Scientist: The target is UPF0434 protein CMQ85_03870, from a Gammaproteobacteria bacterium: MNKNLLNMLVCPVTKSKLYYNKVSNELISLPARLAFKIKDDIPVMLESEARQIDHDEYEKFKELFLK

The starting nanobody, numbered sequentially along its chain, is: QVQLQESGGGSVQAGGSLKLSCAASGRTSGLAVMGWFRQAPGQDREFVATINWVGGTDYADSVKGRFTISRDNAKNTGYLQMNSLKPEDTAVYYCAALVLDSRRGYRTSAYWGQGTQVTVSS

A model of the two together, with the target as the first chain:
């Protein structure tokens, strides 16, 4: 999947920008505190299958993606 | 499934302008991202511009200030306005799209058009 296209996906919950986390291979929604899985190079943009991000991980992502 | 058809390509003198169109047809609900890429002979395909459903845009540095991407969501059509064209803009231009399909568990599918030639002469 082309990175320039993937980087433009928005969160299906908040319609906000998503951030790609290379370590976990996930698309991160900071306002929703959700991580969407990329399975076999295919993003799965379903809220009910998204991983919830706890406070410590959320603060880490803020530092990583929002400077 | 989605089909993408480009139009508006052609030949122009350096400094001129062209506007490309990309019409999406088929199952176009969930058309989340549209983009333009280009490939010159002997080169890798390169990113030109993208636009998402909420109007956010991104551009390659080589085209910033000269090219403008837009979309008409009612018509499922994307556009690339190309101004101040240079010979190095000569390439086949490809439309691309990402579609979120609710019937397939919101899996994201990518689609590509067949391309339209843009030629810029000195």
């Amino acid at each position: 999947m082309n990175k320039n296209l993937l980087n433009m996906l928005v969160c299906p919950v908040t319609k906000s920008k998503l951030y790609y986390n290379k370590v976990s291979n996930e698309l991160i929604s900071l306002p929703a505190r959700l991580a969407f899985k990329i399975k076999d190079d295919i993003p799965v943009m379903l809220e009910s299958e998204a991983r919830q991000i706890d406070h410590d991980e959320y603060e880490k992502f803020k530092e990583l993606f929002l400077k | 499934q989605v089909q993408l058809q480009e139009s508006g390509g052609g030949s122009v003198q350096a400094g001129g302008s062209l506007k490309l169109s990309c019409a999406a047809s088929g199952r176009t609900s969930g058309l989340a991202v549209m983009g333009w890429f280009r490939q010159a002979p002997g080169q890798d395909r390169e990113f030109v511009a993208t636009i998402n459903w909420v109007g956010g845009t991104d551009y390659a540095d080589s085209v910033k200030g000269r090219f403008t991407i837009s979309r008409d969501n009612a018509k499922n059509t994307g556009y690339l306005q190309m101004n101040s064209l240079k010979p190095e803009d000569t390439a086949v231009y490809y439309c691309a799209a990402l579609v979120l399909d609710s019937r397939r568990g919101y899996r994201t599918s990518a689609y590509w058009g067949q391309g339209t030639q843009v030629t810029v002469s000195s």

Colleague: All structures and changes in binding here are computed, not measured.

Scientist: What does N52H do? This CDR2 asparagine lies against the target's M8 and hydrogen-bonds to its backbone.

Colleague: Predicted binding is far weaker, so the starting design remains our template, the best so far. The variant has no reliable pose to inspect, but histidine's bulkier ring may be unable to reproduce the amide's hydrogen bond.

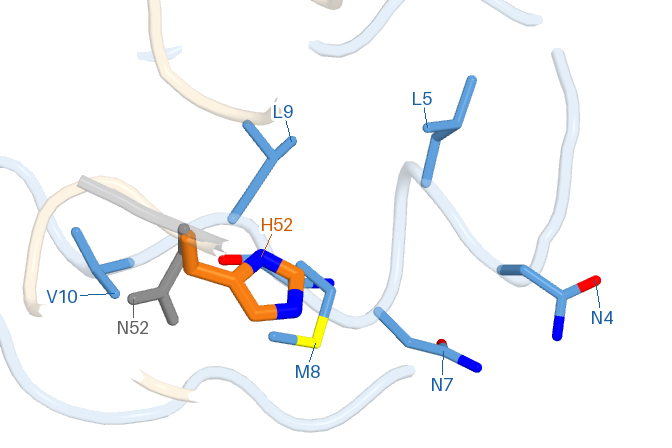
N52H laid onto the earlier pose near target residues N4, L5 and N7 to V10, with the old side chain gray, the new one orange and the target blue. Throughout, dashed lines are the polar contacts of just the one model drawn; the text follows the consensus of the predictions, so the two can differ.

Scientist: And Y106N, in CDR3? The tyrosine touches the target's M45 and L46 and pairs with M45 backbone to backbone.

Colleague: It ranks better and becomes the template. Asparagine keeps those contacts and adds a hydrogen bond to the M45 backbone. A small polar group probably suits this exposed stretch of main chain better than a ring does.

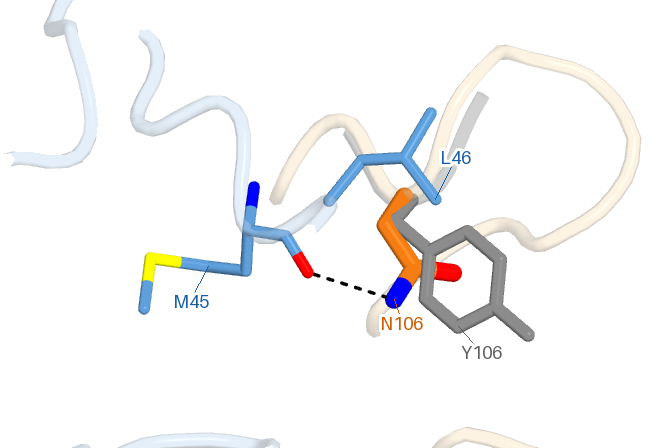
Y106N with target residues M45 and L46.

Scientist: Suppose we combine G35L and L98M. G35 in CDR1 grazes the target's L5, while L98 in CDR3 nestles among its M1, L5, L6 and L9.

Colleague: The pair is predicted to impair binding severely and is dropped. No dependable pose emerges. Leucine could overcrowd position 35, or flexible methionine could fit the greasy patch less well, but the effects can't be separated.

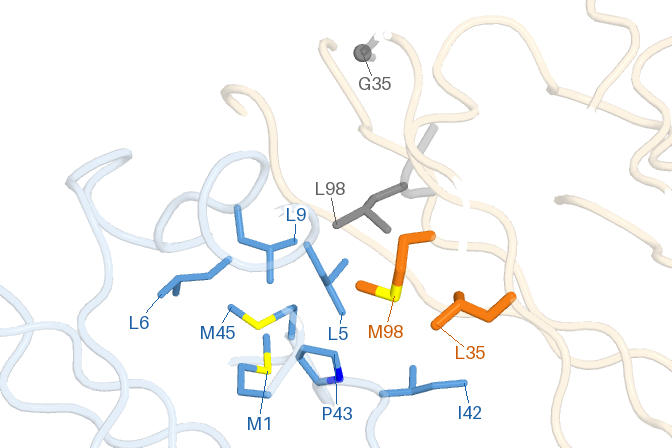
G35L and L98M with target residues M1, L5, L6, L9, I42, P43 and M45.

Scientist: What about T108A? This CDR3 threonine touches the target's M1 and P43, bonding to the P43 backbone through both its main chain and its hydroxyl.

Colleague: That is expected to help, and it joins the template. Alanine still rests on P43 and keeps the main-chain bond, but gives up the hydroxyl bond and M1. Those losses don't explain a gain, though a smaller residue may let the backbones settle together more comfortably.

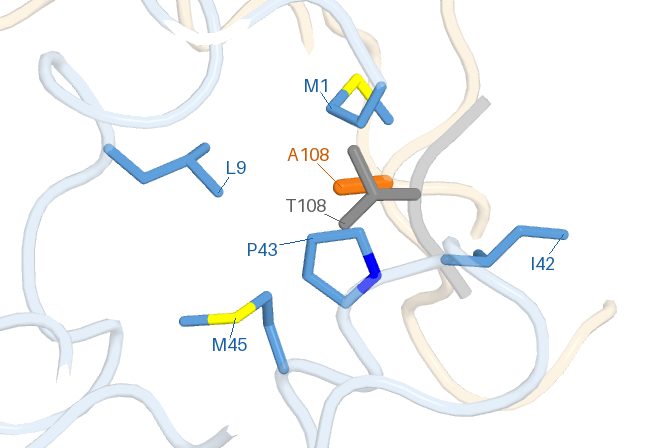
T108A with target residues M1, L9, I42, P43 and M45.

Scientist: Next door are S109Y and A110E. S109 has no consistent contact, and A110 touches the target's M1.

Colleague: Together they are far superior by the score, and both carry forward. Y109 covers the target's I42, while E110 touches M1 and L5 and hydrogen-bonds to the N2 backbone. The binder's V54 also gains the target's V10, and its R107 gains V44. Burying isoleucine and anchoring the target's N-terminus could both contribute, so neither swap gets sole credit.

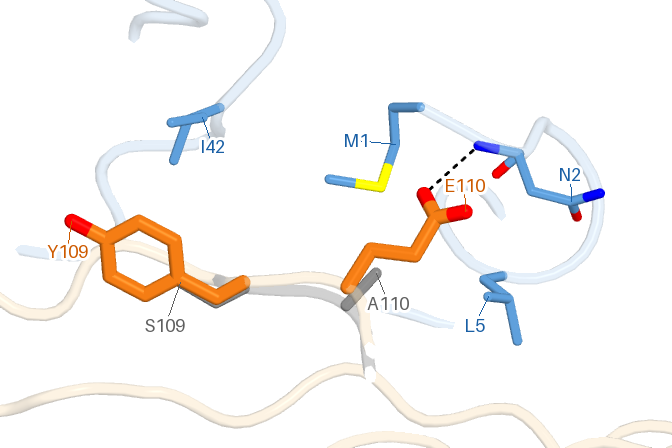
S109Y and A110E with target residues M1, N2, L5 and I42.

Scientist: With V54 in CDR2 now against the target's V10, how does V54Y fare?

Colleague: It ranks about level, so the template keeps valine. Tyrosine touches V10 and reaches the target's K15, while the binder's W53 loses its own contact with V10. The gain and loss may cancel.

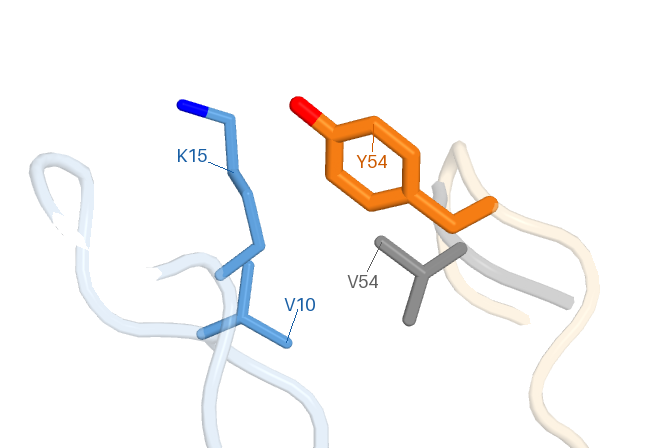
V54Y with target residues V10 and K15.

Scientist: Take L100F with A108L. L100 in CDR3 leans on the target's M45, and A108 touches P43 and pairs with its backbone.

Colleague: This variant ranks much worse and is set aside. F100 still meets M45. L108 keeps its P43 interactions and reaches the target's L9 and M45, but the binder's A96 loses L5. Extra bulk may wedge the surfaces apart despite the added contacts, though either swap could be responsible.

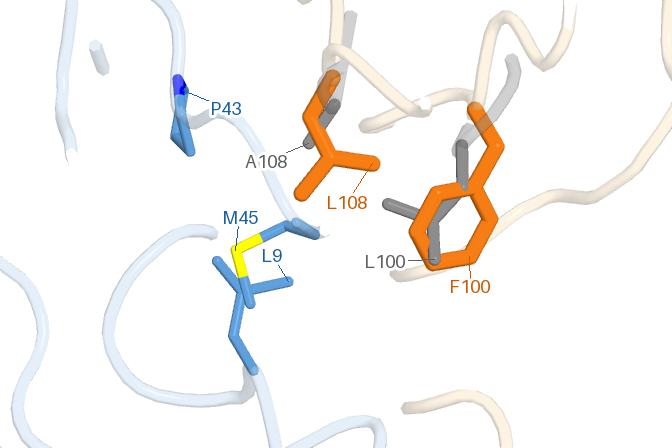
L100F and A108L with target residues L9, P43 and M45.

Scientist: How about V33Y? That CDR1 valine sits among the target's L5, M8 and L9.

Colleague: It is expected to hurt badly, and valine stays. Tyrosine keeps M8 and L9, trades L5 for V10 and bonds to the V10 backbone. The binder's N52 loses its hydrogen bond to M8, and the framework residues F37 and F47 change partners on the target. The ring seems to displace the target's short helix.

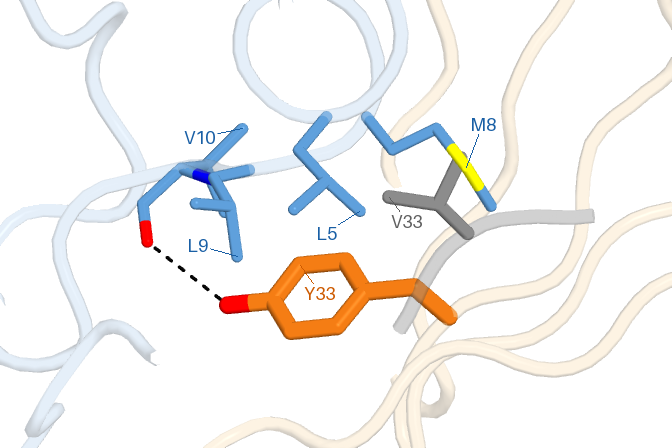
V33Y with target residues L5, M8, L9 and V10.

Scientist: And V33F, putting a ring without the hydroxyl into that same L5, M8 and L9 pocket?

Colleague: Predicted binding is again far weaker than the template's, so it isn't kept. Phenylalanine also trades L5 for V10, and the binder's N52 loses M8 altogether. That points to ring size, more than polarity, as the difficulty.

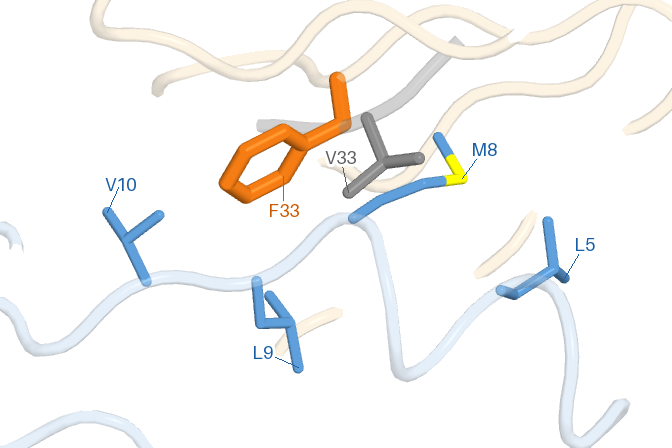
V33F with target residues L5, M8, L9 and V10.

Scientist: What happens with W53T? The CDR2 tryptophan rests against the target's V10.

Colleague: The variant is far inferior by the score, so tryptophan remains. Threonine only brushes the target's K15, and the pose moves. The binder's V33 loses L5 and L9, while its F37 and A96 pick up M8. Tryptophan's bulk may help set how the partners sit together.

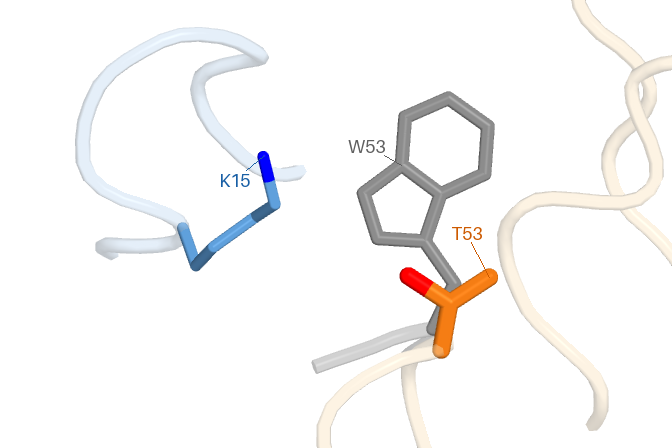
W53T near target residue K15, with the old binder laid onto the new pose.

Scientist: Then A32S, where the CDR1 alanine just skims the target's L9?

Colleague: Predicted binding is essentially unchanged, and so is the template. Serine skims L9 too, so its hydroxyl probably has little to gain or disturb.

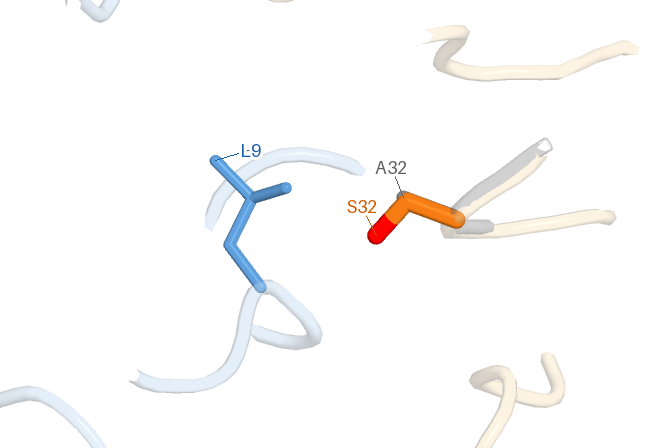
A32S with target residue L9.

Scientist: A96, at the base of CDR3, touches the target's L5. What does A96R give?

Colleague: It is predicted to impair binding greatly and isn't adopted. The complex has no trustworthy pose. A long, charged side chain is presumably hard to accommodate where a methyl group meets leucine.

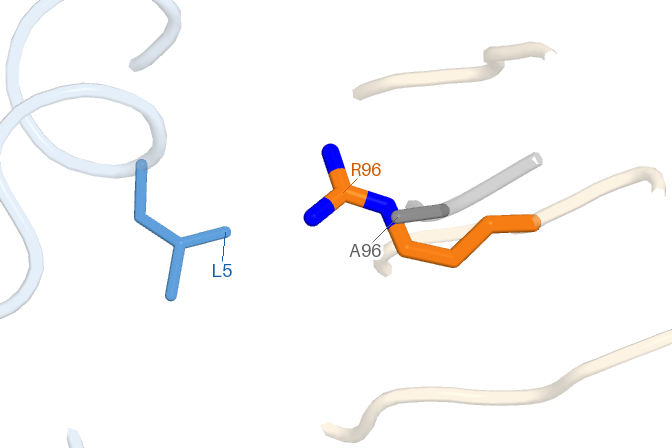
A96R with target residue L5.

Scientist: Back at the tryptophan that touches the target's V10, what about W53V?

Colleague: It ranks far below the template, which stands. Valine makes no lasting contact, and the pose shifts much as with threonine, pulling the binder's V33 off L5 and L9. Being hydrophobic apparently isn't enough here; size or shape seems to matter.

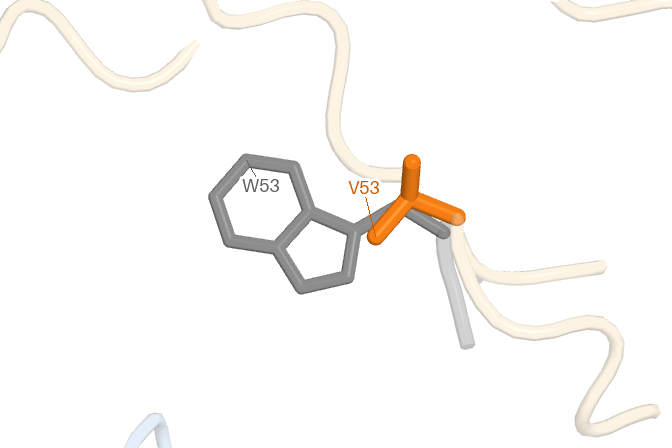
W53V with the old binder laid onto the new pose and no target residue close enough to draw.

Scientist: Consider I51W with V54Q, both in CDR2. I51 scarcely reaches the target's M8, and V54 touches V10.

Colleague: The score is about the same, and neither is taken up. W51 remains marginal to M8, and Q54 keeps V10. The binder's T50 gains the target's N4, while W53 loses V10. Both positions look tolerant. Since W53 can lose that contact without a net cost, its value may also lie in shaping the loop.

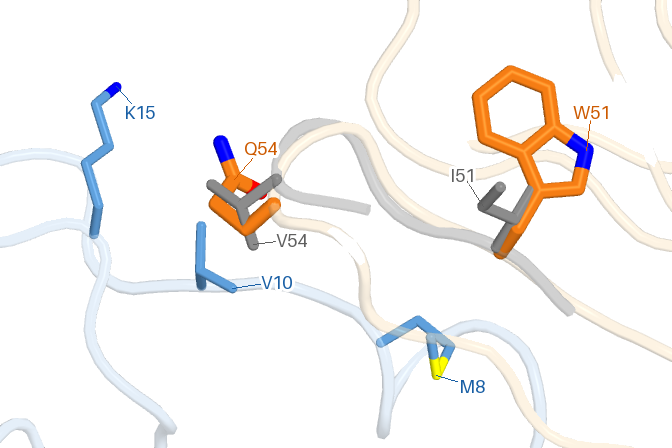
I51W and V54Q with target residues M8, V10 and K15.

Scientist: And V33F paired with I51V? V33 contacts the target's L5, M8 and L9, and I51 grazes M8.

Colleague: That combination is expected to hurt greatly and is discarded. F33 again exchanges L5 for V10, V51 has no stable contact, and the binder's N52 and V54 lose M8 and V10 respectively. V33F alone does similar damage, so it is the likely cause, and I51V offers no rescue.

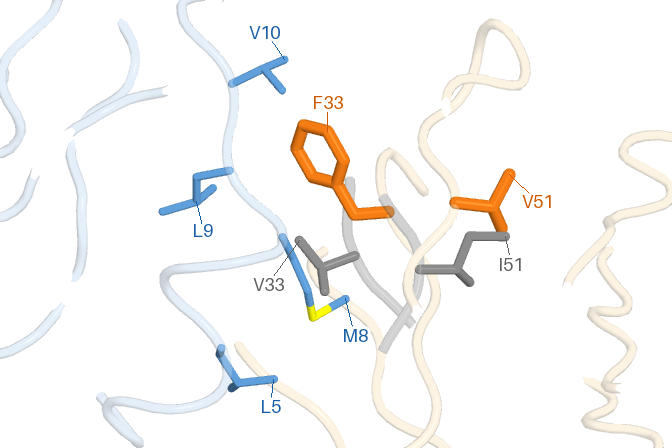
V33F and I51V with target residues L5, M8, L9 and V10.

Scientist: What of N106R with E110L? N106 bonds to the target's M45 backbone and touches M45 and L46. E110 touches M1 and L5 and bonds to the N2 backbone.

Colleague: Predicted binding is weaker, so the template holds. Arginine preserves the interactions at 106, but L110 retains only M1. The binder's F37, V54 and R107 also lose N4, V10 and V44 respectively. Leucine's inability to make the side-chain hydrogen bond is a plausible cause, although arginine may contribute.

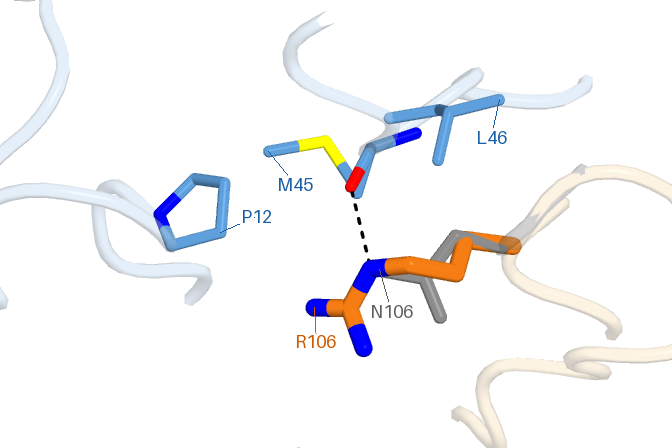
N106R with target residues P12, M45 and L46.

Scientist: How does G35S do, at the glycine that only just reaches the target's L5?

Colleague: It ranks worse, and glycine stays. Serine hardly touches L5 either, but the binder's V33 loses L9 and its F37 loses L5. Even a small side chain may disturb the neighboring packing, which would also fit the earlier variant containing G35L.

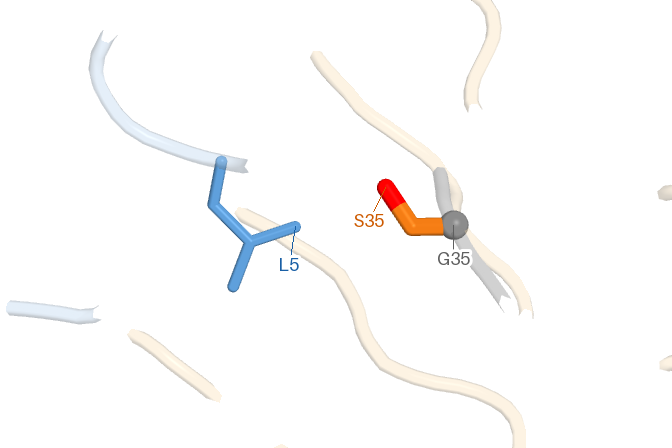
G35S with target residue L5.

Scientist: Which design comes out best overall?

Colleague: The one carrying Y106N, T108A, S109Y and A110E. It ranks far better than the start and has a confidently predicted interface. Its sequence is: QVQLQESGGGSVQAGGSLKLSCAASGRTSGLAVMGWFRQAPGQDREFVATINWVGGTDYADSVKGRFTISRDNAKNTGYLQMNSLKPEDTAVYYCAALVLDSRRGNRAYEYWGQGTQVTVSS

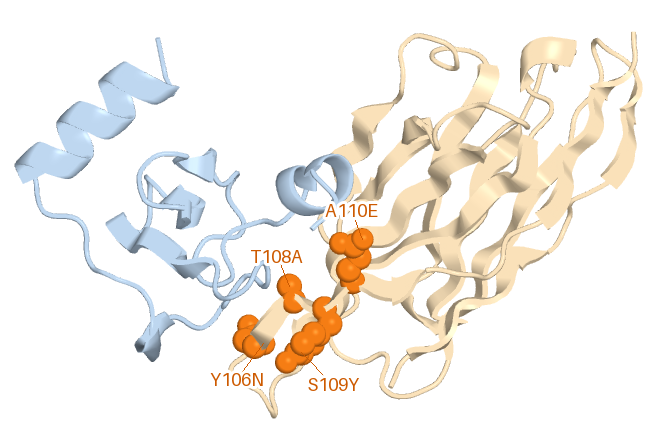
The whole final complex, with the target pale blue, the binder pale orange and side chains that differ from the start as orange spheres.

Scientist: So what does this target want from a binder?

Colleague: The predictions favor a snug, mostly hydrophobic cradle for the target's M1, L5, M8 and L9. On the binder, that means compact V33, small A96 and leucine at 98, with glycine at 35 leaving room and framework F37 and F47 flanking the helix. In CDR2 they favor asparagine at 52 for the M8 backbone and a large tryptophan at 53. Positions 32, 51 and 54 appear more forgiving.

Along the target's I42 to L46, they favor CDR3 pairing with the backbone, using polar asparagine at 106 and small alanine at 108, with L100 against M45. Tyrosine at 109 over I42 and glutamate at 110 bonding to N2 are favored as a pair. The binder's R107 touches I42 and V44 but lies near the target's like-charged K39, and no variant tests it.

The predictions argue against rings at 33, a side chain at 35, histidine at 52, small residues at 53, arginine at 96 and enlarging 100 and 108 together. Added contacts seem to count for little when they unseat the target's helix.